# Designing a minibinder against a Roadblock/LAMTOR2 domain

The target was a Roadblock/LAMTOR2 domain-containing protein, possibly represented by just one domain.

Target sequence: MPGIDECLLEAMRLPGARGAALVDWTSGLALGSVGEFPGGDAEAAATEAAELARLAAEQRAFAPEHPNSPESPGSSAADDGHSVEDLIISNRDSYHLLRFVRTDFDSSVFLHVWLGRRDGNLALARIRLEEMAGKLVLG

The starting design was a 93-residue minibinder that faced the target with its β-strands.

Starting sequence: DEIFVSVIVIGGVVSIFIRKDGIEIYINIFIDEDDDGDYTVKVIVDVDVDDGEDFSVEIYVKTYDFSVNVTVDVYKDGDDYVIVVIVTVEKNN

Predicted complex (target, then binder):
């Protein structure tokens, strides 16, 4: 089963990948990162991405389409009952994909990939990140 | 077995991922329009082929500015796989 480093290296094999990080949005800290990030500061990028991910997870405007789902807001001490699966930010020359990682225990982490717009394939990247998040092992 | 197709359209870029068995096909279509209303189409196809059976896919994408038809035919010819991708782009009114 792939750990953090193996997952990030797999993410960097995506065509057009510039950088990848696994970020804990409750602390704002990267658990690991590879490659480049805007501004050249991986720690700042992780903090900023975590703020966005946390806001997305907390906004009730994006409430689940099926409110009687067995998903519960009280599954941990942190507020992790959100239904957001990913965020895609489309810039003129790049994409940022933030894929939330859900585990049996905790879902306070997301996988961030910075992808070139013309040398990457968004349809591939979105599916590959879903697959990577599904097999990631934390611990 | 199932044919998996993922299509995402943002701006002038149509991104397509196709998977069936051990065959993966990645297609990007870039449509760039100039000030005179002329346009260019660039198609980039990448493949990752392990083993699989013949199949065909047709994808129709209609955006505000363009309609795009993509056909993909995959078949084995001897020891080689042949992948034929046909892209038709039409400007909408």
């Amino acid at each position: 089963m792939p750990g953090i480093d193996e997952c990030l290296l797999e993410a960097m094999r995506l065509p057009g990948a510039r950088g990848a990080a696994l970020v804990d949005w409750t602390s704002g800290l990267a658990l690991g990162s590879v490659g480049e990030f805007p501004g050249g500061d991986a720690e700042a990028a992780a903090t900023e991405a975590a703020e966005l991910a946390r806001l997305a997870a907390e906004q009730r405007a994006f409430a689940p389409e099926h409110p009687n789902s067995p998903e519960s807001p009280g599954s941990s001490a942190a507020d992790d009952g959100h239904s957001v699966e990913d965020l895609i930010i489309s810039n003129r020359d790049s994409y940022h994909l933030l894929r939330f990682v859900r585990t049996d225990f905790d879902s306070s982490v997301f996988l961030h990939v910075w992808l070139g717009r013309r040398d990457g394939n968004l349809a591939l990247a979105r599916i590959r990140l879903e697959e990577m998040a599904g097999k990631l092992v934390l611990g | 077995d199932e044919i998996f197709v993922s299509v995402i359209v943002i701006g002038g870029v149509v991104s397509i991922f196709i998977r069936k068995d051990g065959i993966e096909i990645y297609i990007n279509i870039f449509i760039d329009e100039d000030d005179d209303g002329d346009y260019t189409v660039k198609v980039i196809v990448d493949v990752d082929v392990d083993d699989g059976e013949d199949f065909s896919v047709e994808i129709y994408v209609k955006t505000y500015d363009f309609s795009v038809n993509v056909t993909v035919d995959v078949y084995k010819d001897g020891d080689d796989y042949v992948i034929v991708v046909i892209v038709t782009v039409e400007k909408n009114n």

The site centred on a target loop, R117–N121, and the following helix, which presented nonpolar L122, A123, L124 and I127 beside charged R126, R128 and E131. Target P15, S90 and Y95 lay nearby.

All structures and binding outcomes here were computed, and none was measured. Each step mutated the current lead, the best design so far, and was compared with it.

## Step 1: F30E

Binder F30, on strand 3, packed against target R118. Replacing it with glutamate was predicted to impair binding severely, and no reliable pose emerged. An opposite charge apparently could not substitute for an aromatic ring against this arginine.

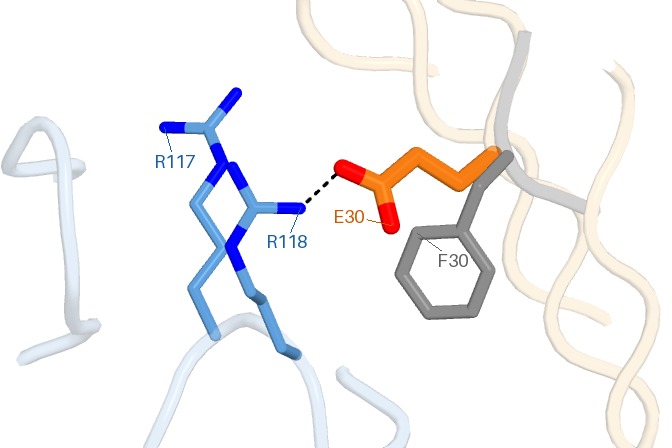
F30E near target R117 and R118, with the old side chain gray, the new one orange and target residues blue. The close-ups each come from a single predicted structure, whose polar contacts are dashed; the description keeps to bonds found in a majority of the models.

## Step 2: S15L

Binder S15, on strand 2, only grazed target N121, L122 and A123. With leucine there, the design ranked far lower and could not be placed with confidence. The position probably had little room for a larger side chain.

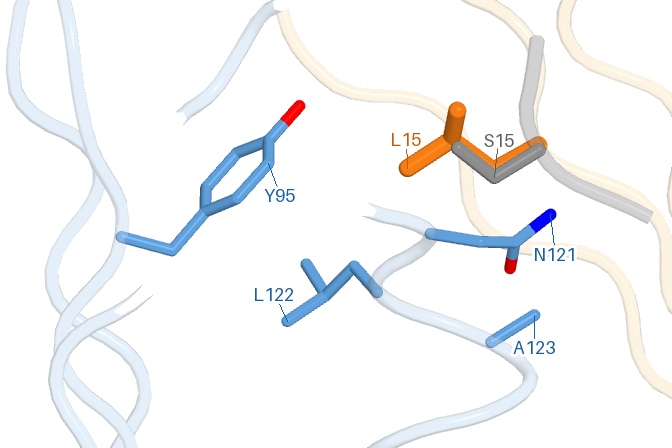
S15L near target Y95, N121, L122 and A123.

## Step 3: K62Y

Binder K62, on strand 5, had no consistent target contact. Its mutation to tyrosine was predicted to improve binding, and the variant became the current lead. Y62 made no lasting contact either. Elsewhere, binder S15 settled against target L122, and binder K42 came near the similarly charged target R118. These contacts did not clearly explain the gain.

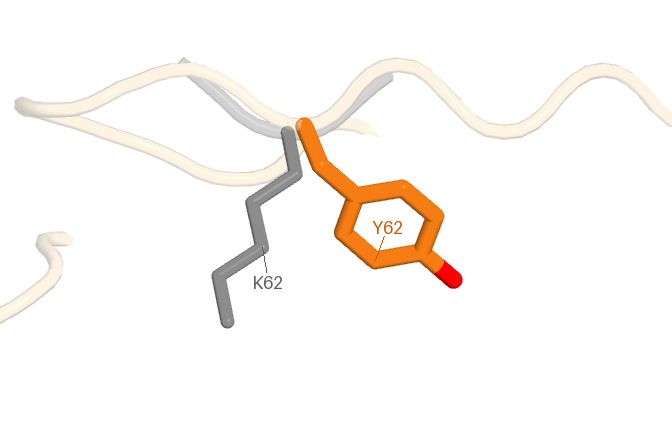
K62Y, with no target residue close enough to draw.

## Step 4: R19W

Binder R19, on strand 2, formed a salt bridge with target E131 while sitting near positive R128. The tryptophan variant was predicted to bind much more weakly. W19 lost steady contact with the target, although binder S6 gained a hydrogen bond to the target A123 backbone. The salt bridge was probably worth more than any relief from repulsion.

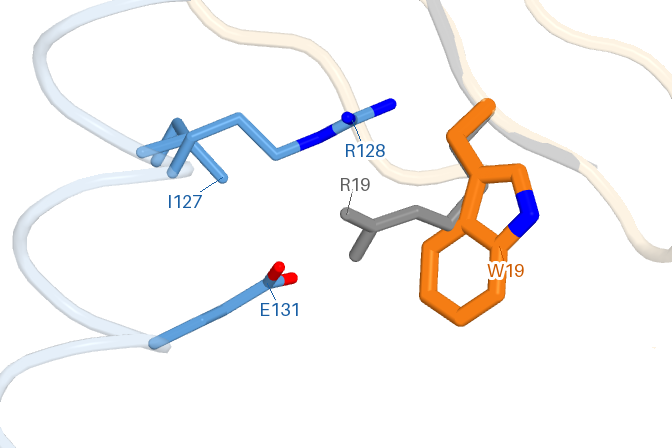
R19W near target I127, R128 and E131.

## Step 5: S6D, S15K and R19H

Binder S6, on strand 1, touched target I127, S15 rested against L122 and A123, and R19 paired with E131. Together, the mutations ranked far worse and gave no dependable pose. Charges beside nonpolar residues and removal of the salt-bridging arginine were plausible causes, but could not be separated.

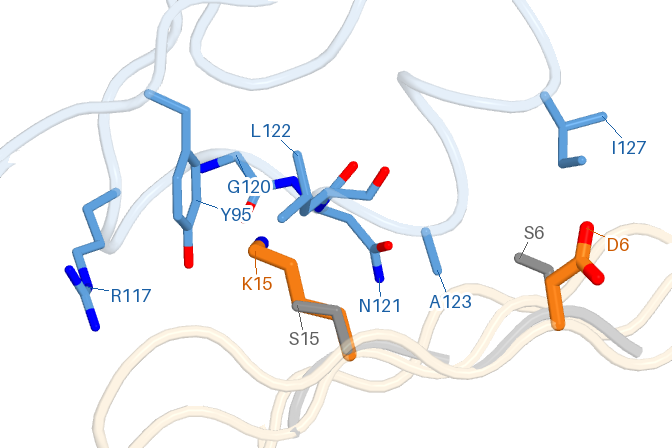
S15K and S6D, overlaid on the earlier pose, near target L122, A123 and I127.

## Step 6: I8D and F17W

Binder I8, on strand 1, packed against target L122, A123 and R126, while F17, on strand 2, covered A123, L124 and I127. The predicted effect was strongly negative. D8 kept its neighbours and formed a salt bridge with R126, but W17 lost A123, and binder I10 lost target S90. The new ion pair may not have offset a charge in nonpolar surroundings or a bulkier ring.

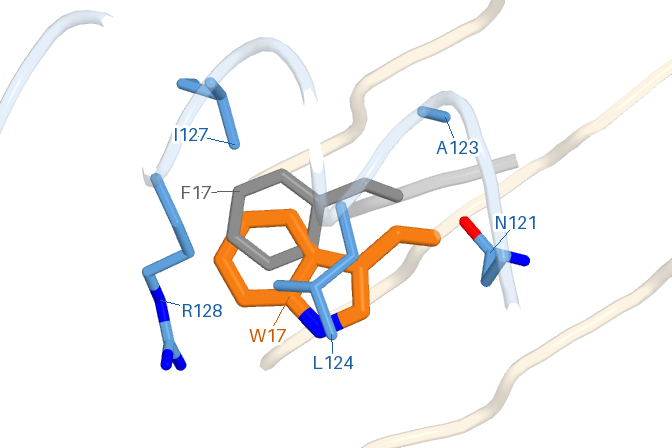
F17W near target A123, L124 and I127.

## Step 7: F17E, F30L and D32E

Binder F17 lay on the target helix, F30 rested against target R118, and D32 formed a salt bridge with that arginine. The variant ranked far lower, with no reliable pose. Losing both aromatic rings was a likely cause, though no mutation was isolated.

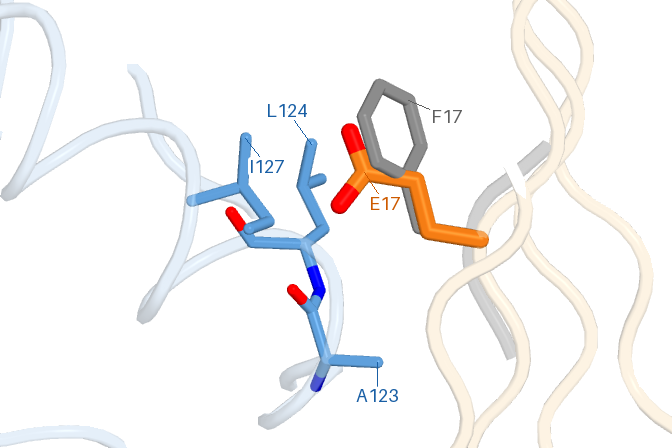
F17E, overlaid on the earlier pose, near target A123, L124 and I127.

## Step 8: V7R, I8H and S15L

Binder V7 brushed target A123, while I8 and S15 both met L122 and A123. This combination was predicted to impair binding greatly, and its placement was uncertain. S15L had already ranked far lower alone, so the other mutations could not be judged.

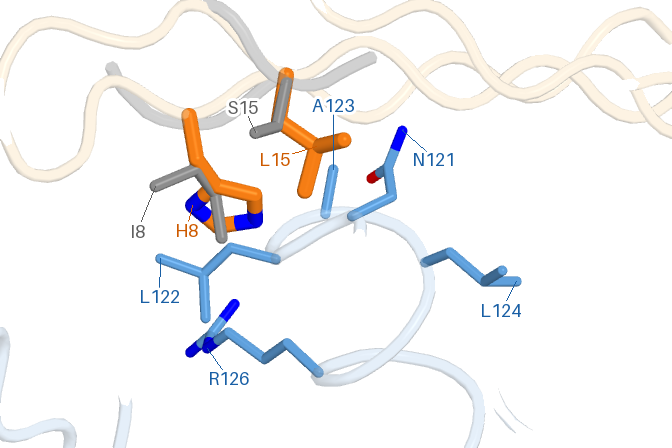
S15L and I8H, overlaid on the earlier pose, near target L122, A123 and R126.

## Step 9: I10V, F17L and E24I

Binder I10, on strand 1, packed against target S90 and L122, F17 covered the helix, and E24, on strand 3, paired with target R128. The design was predicted to bind far more weakly. V10 kept its backbone hydrogen bond to target R117 but shifted its packing to Y95. L17 retained the helix contacts, and I24 only skimmed R128. Binder Y26 gained target P15 and N121, but this apparently did not offset smaller side chains and a lost salt bridge.

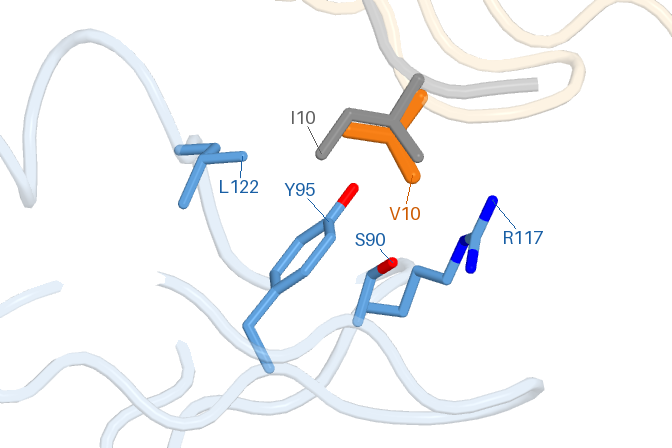
I10V near target S90, Y95, R117 and L122.

## Step 10: S6Y, T40E and K42E

Binder S6 touched target I127. On strand 4, T40 had no stable contact, and K42 sat near positive target R118. The variant ranked higher and became the current lead. Y6 spread across target A123, R126 and I127 and hydrogen-bonded to R126. E42 formed a salt bridge with R118, while E40 stayed out of contact. Broader packing and the charge reversal may both have helped.

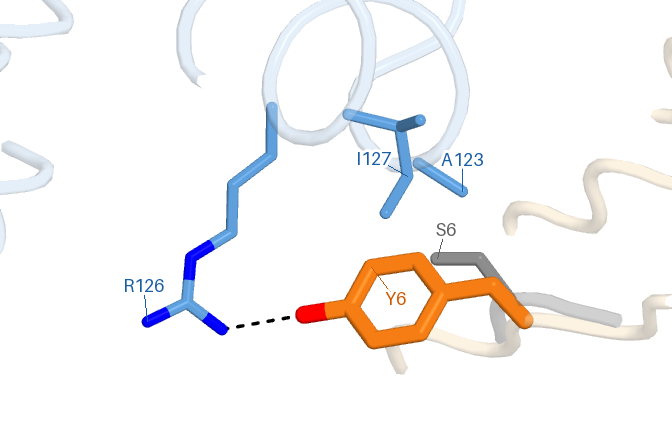
S6Y near target A123, R126 and I127.

## Step 11: Y6Q, F17N and N28T

Binder Y6 and F17 covered the target helix, while N28, on strand 3, touched target N121 and hydrogen-bonded to the G120 backbone. The predicted effect was sharply negative, and no trustworthy pose remained. Small polar amides probably covered the helix poorly, though N28T may also have contributed.

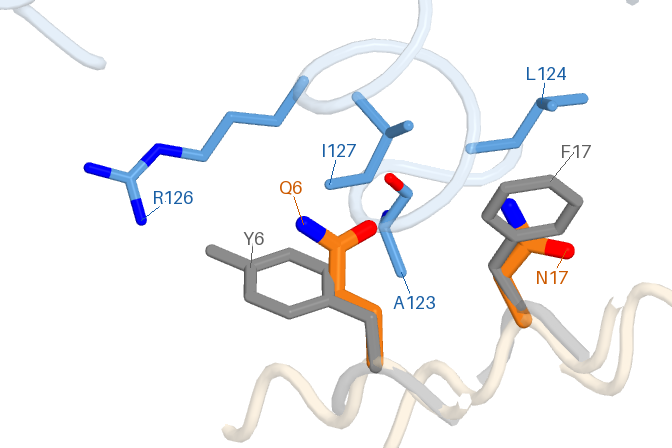
Y6Q and F17N, overlaid on the earlier pose, near target A123, L124, R126 and I127.

## Step 12: G22D and D46M

Neither binder G22, in a loop, nor D46, on strand 4, touched the target consistently. The variant was predicted to bind more tightly and became the current lead. M46 packed against target D119, while D22 made no steady contact.

Binder N28 gained hydrogen bonds to target N121 and the R118 backbone, and Y26 reached target P15. Hydrogen bonds from binder I10 to target R117 and from Y26 to R128 disappeared. Removing a negative charge near D119 plausibly helped, but neither mutation was tested alone.

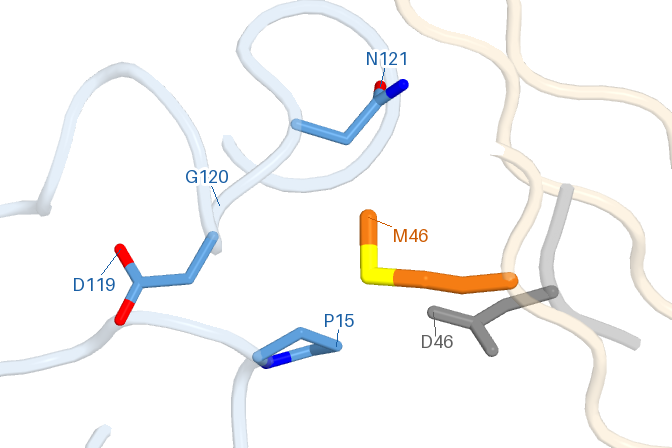
D46M near target P15, D119, G120 and N121.

## Step 13: S15T, F17M and E24W

Binder S15 touched target L122, F17 lay on the helix, and E24 paired with target R128. The design ranked lower. T15 added a hydrogen bond to the target A123 backbone, M17 kept the helix contacts, and W24 packed against target L124. However, both the E24 salt bridge and that between binder R19 and target E131 vanished, which may explain the decline.

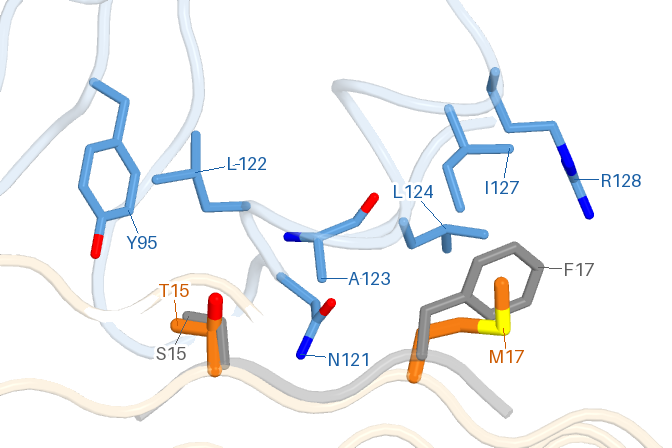
F17M and S15T near target L122, A123, L124 and I127.

## Step 14: E2D and Y6S

Binder E2, in a loop, had no regular target contact, whereas Y6 spanned target A123, R126 and I127. The pair was predicted to impair binding substantially. D2 remained out of contact, S6 reached only I127, and binder M46 lost target D119. Removing the tyrosine was the likelier cause, consistent with step 10.

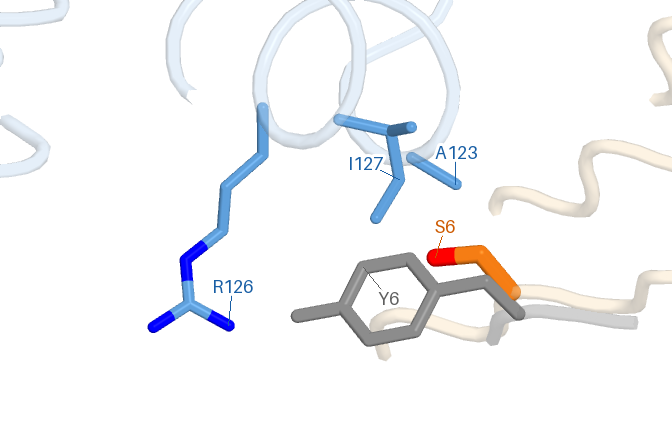
Y6S near target A123, R126 and I127.

## Step 15: F4V and S15L

Binder F4, on strand 1, rested against target I127, and S15 against L122. The variant ranked far worse and lacked a convincing pose. Leucine at position 15 could have accounted for this, leaving the role of F4V unresolved.

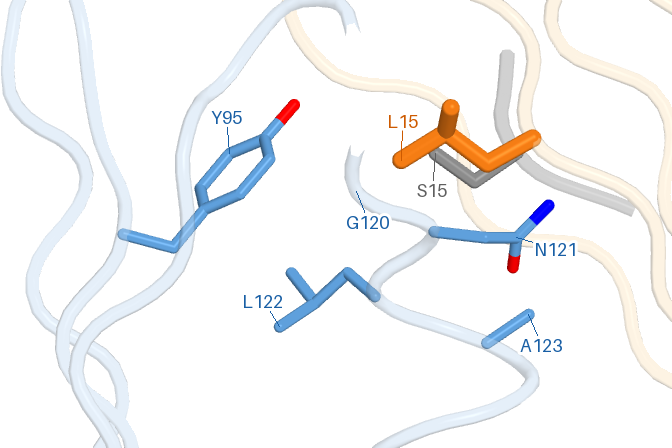
S15L near target Y95, G120, N121, L122 and A123.

## Step 16: E42D

Binder E42 formed a salt bridge with target R118. With aspartate there, the design ranked about the same, and the current lead stayed. D42 kept the bridge, suggesting that charge mattered more than length.

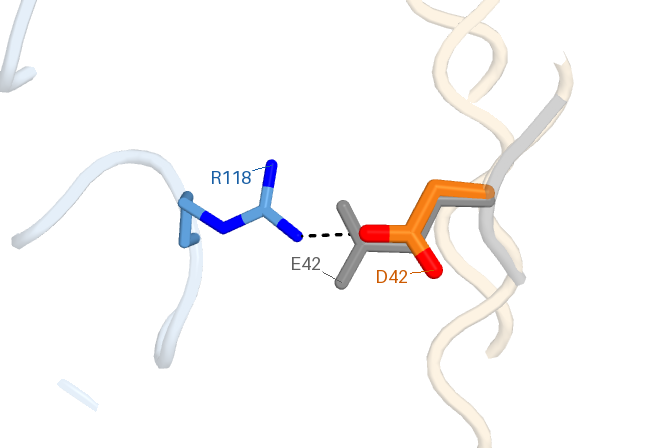
E42D beside target R118.

## Step 17: F17W and F30A

Binder F17 covered target A123, L124 and I127, and F30 lay against R118. The variant was predicted to bind much more weakly. Both replacements kept those neighbours, and binder I10 and S15 gained backbone-directed hydrogen bonds. However, binder F4 lost target I127, R19 lost E131, and N28 lost its hydrogen bond to N121. The larger ring and the much smaller alanine may have shifted the interface.

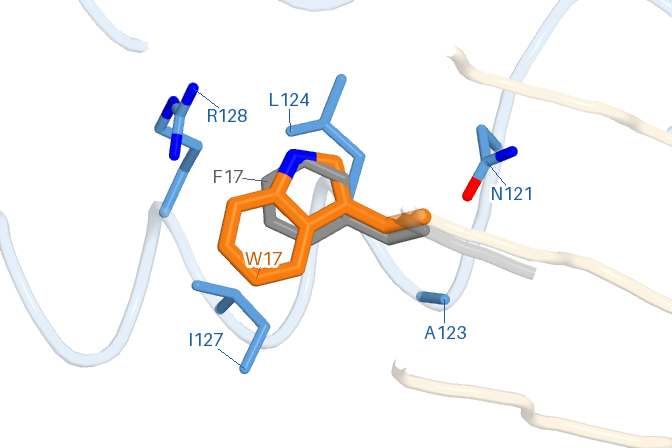
F17W near target N121, A123, L124, I127 and R128.

## The final design

The best design came from step 12 and carried S6Y, G22D, T40E, K42E, D46M and K62Y. It ranked far higher than the start, with a confidently predicted interface.

Final sequence: DEIFVYVIVIGGVVSIFIRKDDIEIYINIFIDEDDDGDYEVEVIVMVDVDDGEDFSVEIYVYTYDFSVNVTVDVYKDGDDYVIVVIVTVEKNN

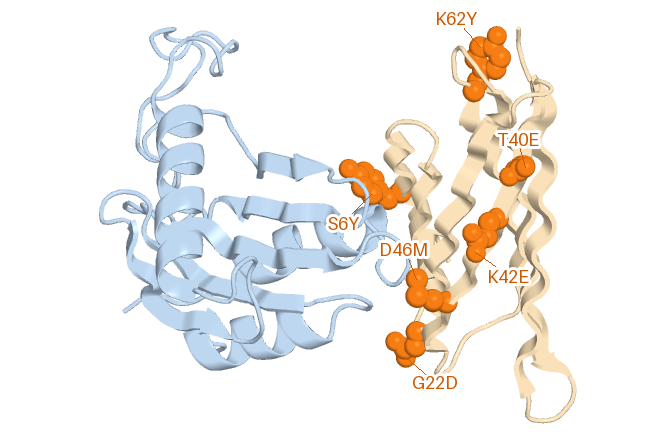
The final complex, with the target pale blue, the binder pale orange and mutated side chains as orange spheres.

## What the predictions favor

On the target helix, the predictions favored aromatic and aliphatic cover from binder F4, Y6, I8, I10, F17 and Y26, with a small serine at position 15. Every variant replacing F17 ranked lower, although each carried other mutations. Binder R19 and E24 supplied opposite charges for target E131 and R128.

At the target loop, the binder I16 and I27 backbones hydrogen-bonded to N121, supported by N28. Target R118 was best met by binder F30, nearby I44 and either acidic residue at position 42, while binder M46 rested against target D119.

The predictions argued against bulk at position 15, charges on the helix's nonpolar patch, and giving up the aromatic rings or the helix salt bridges.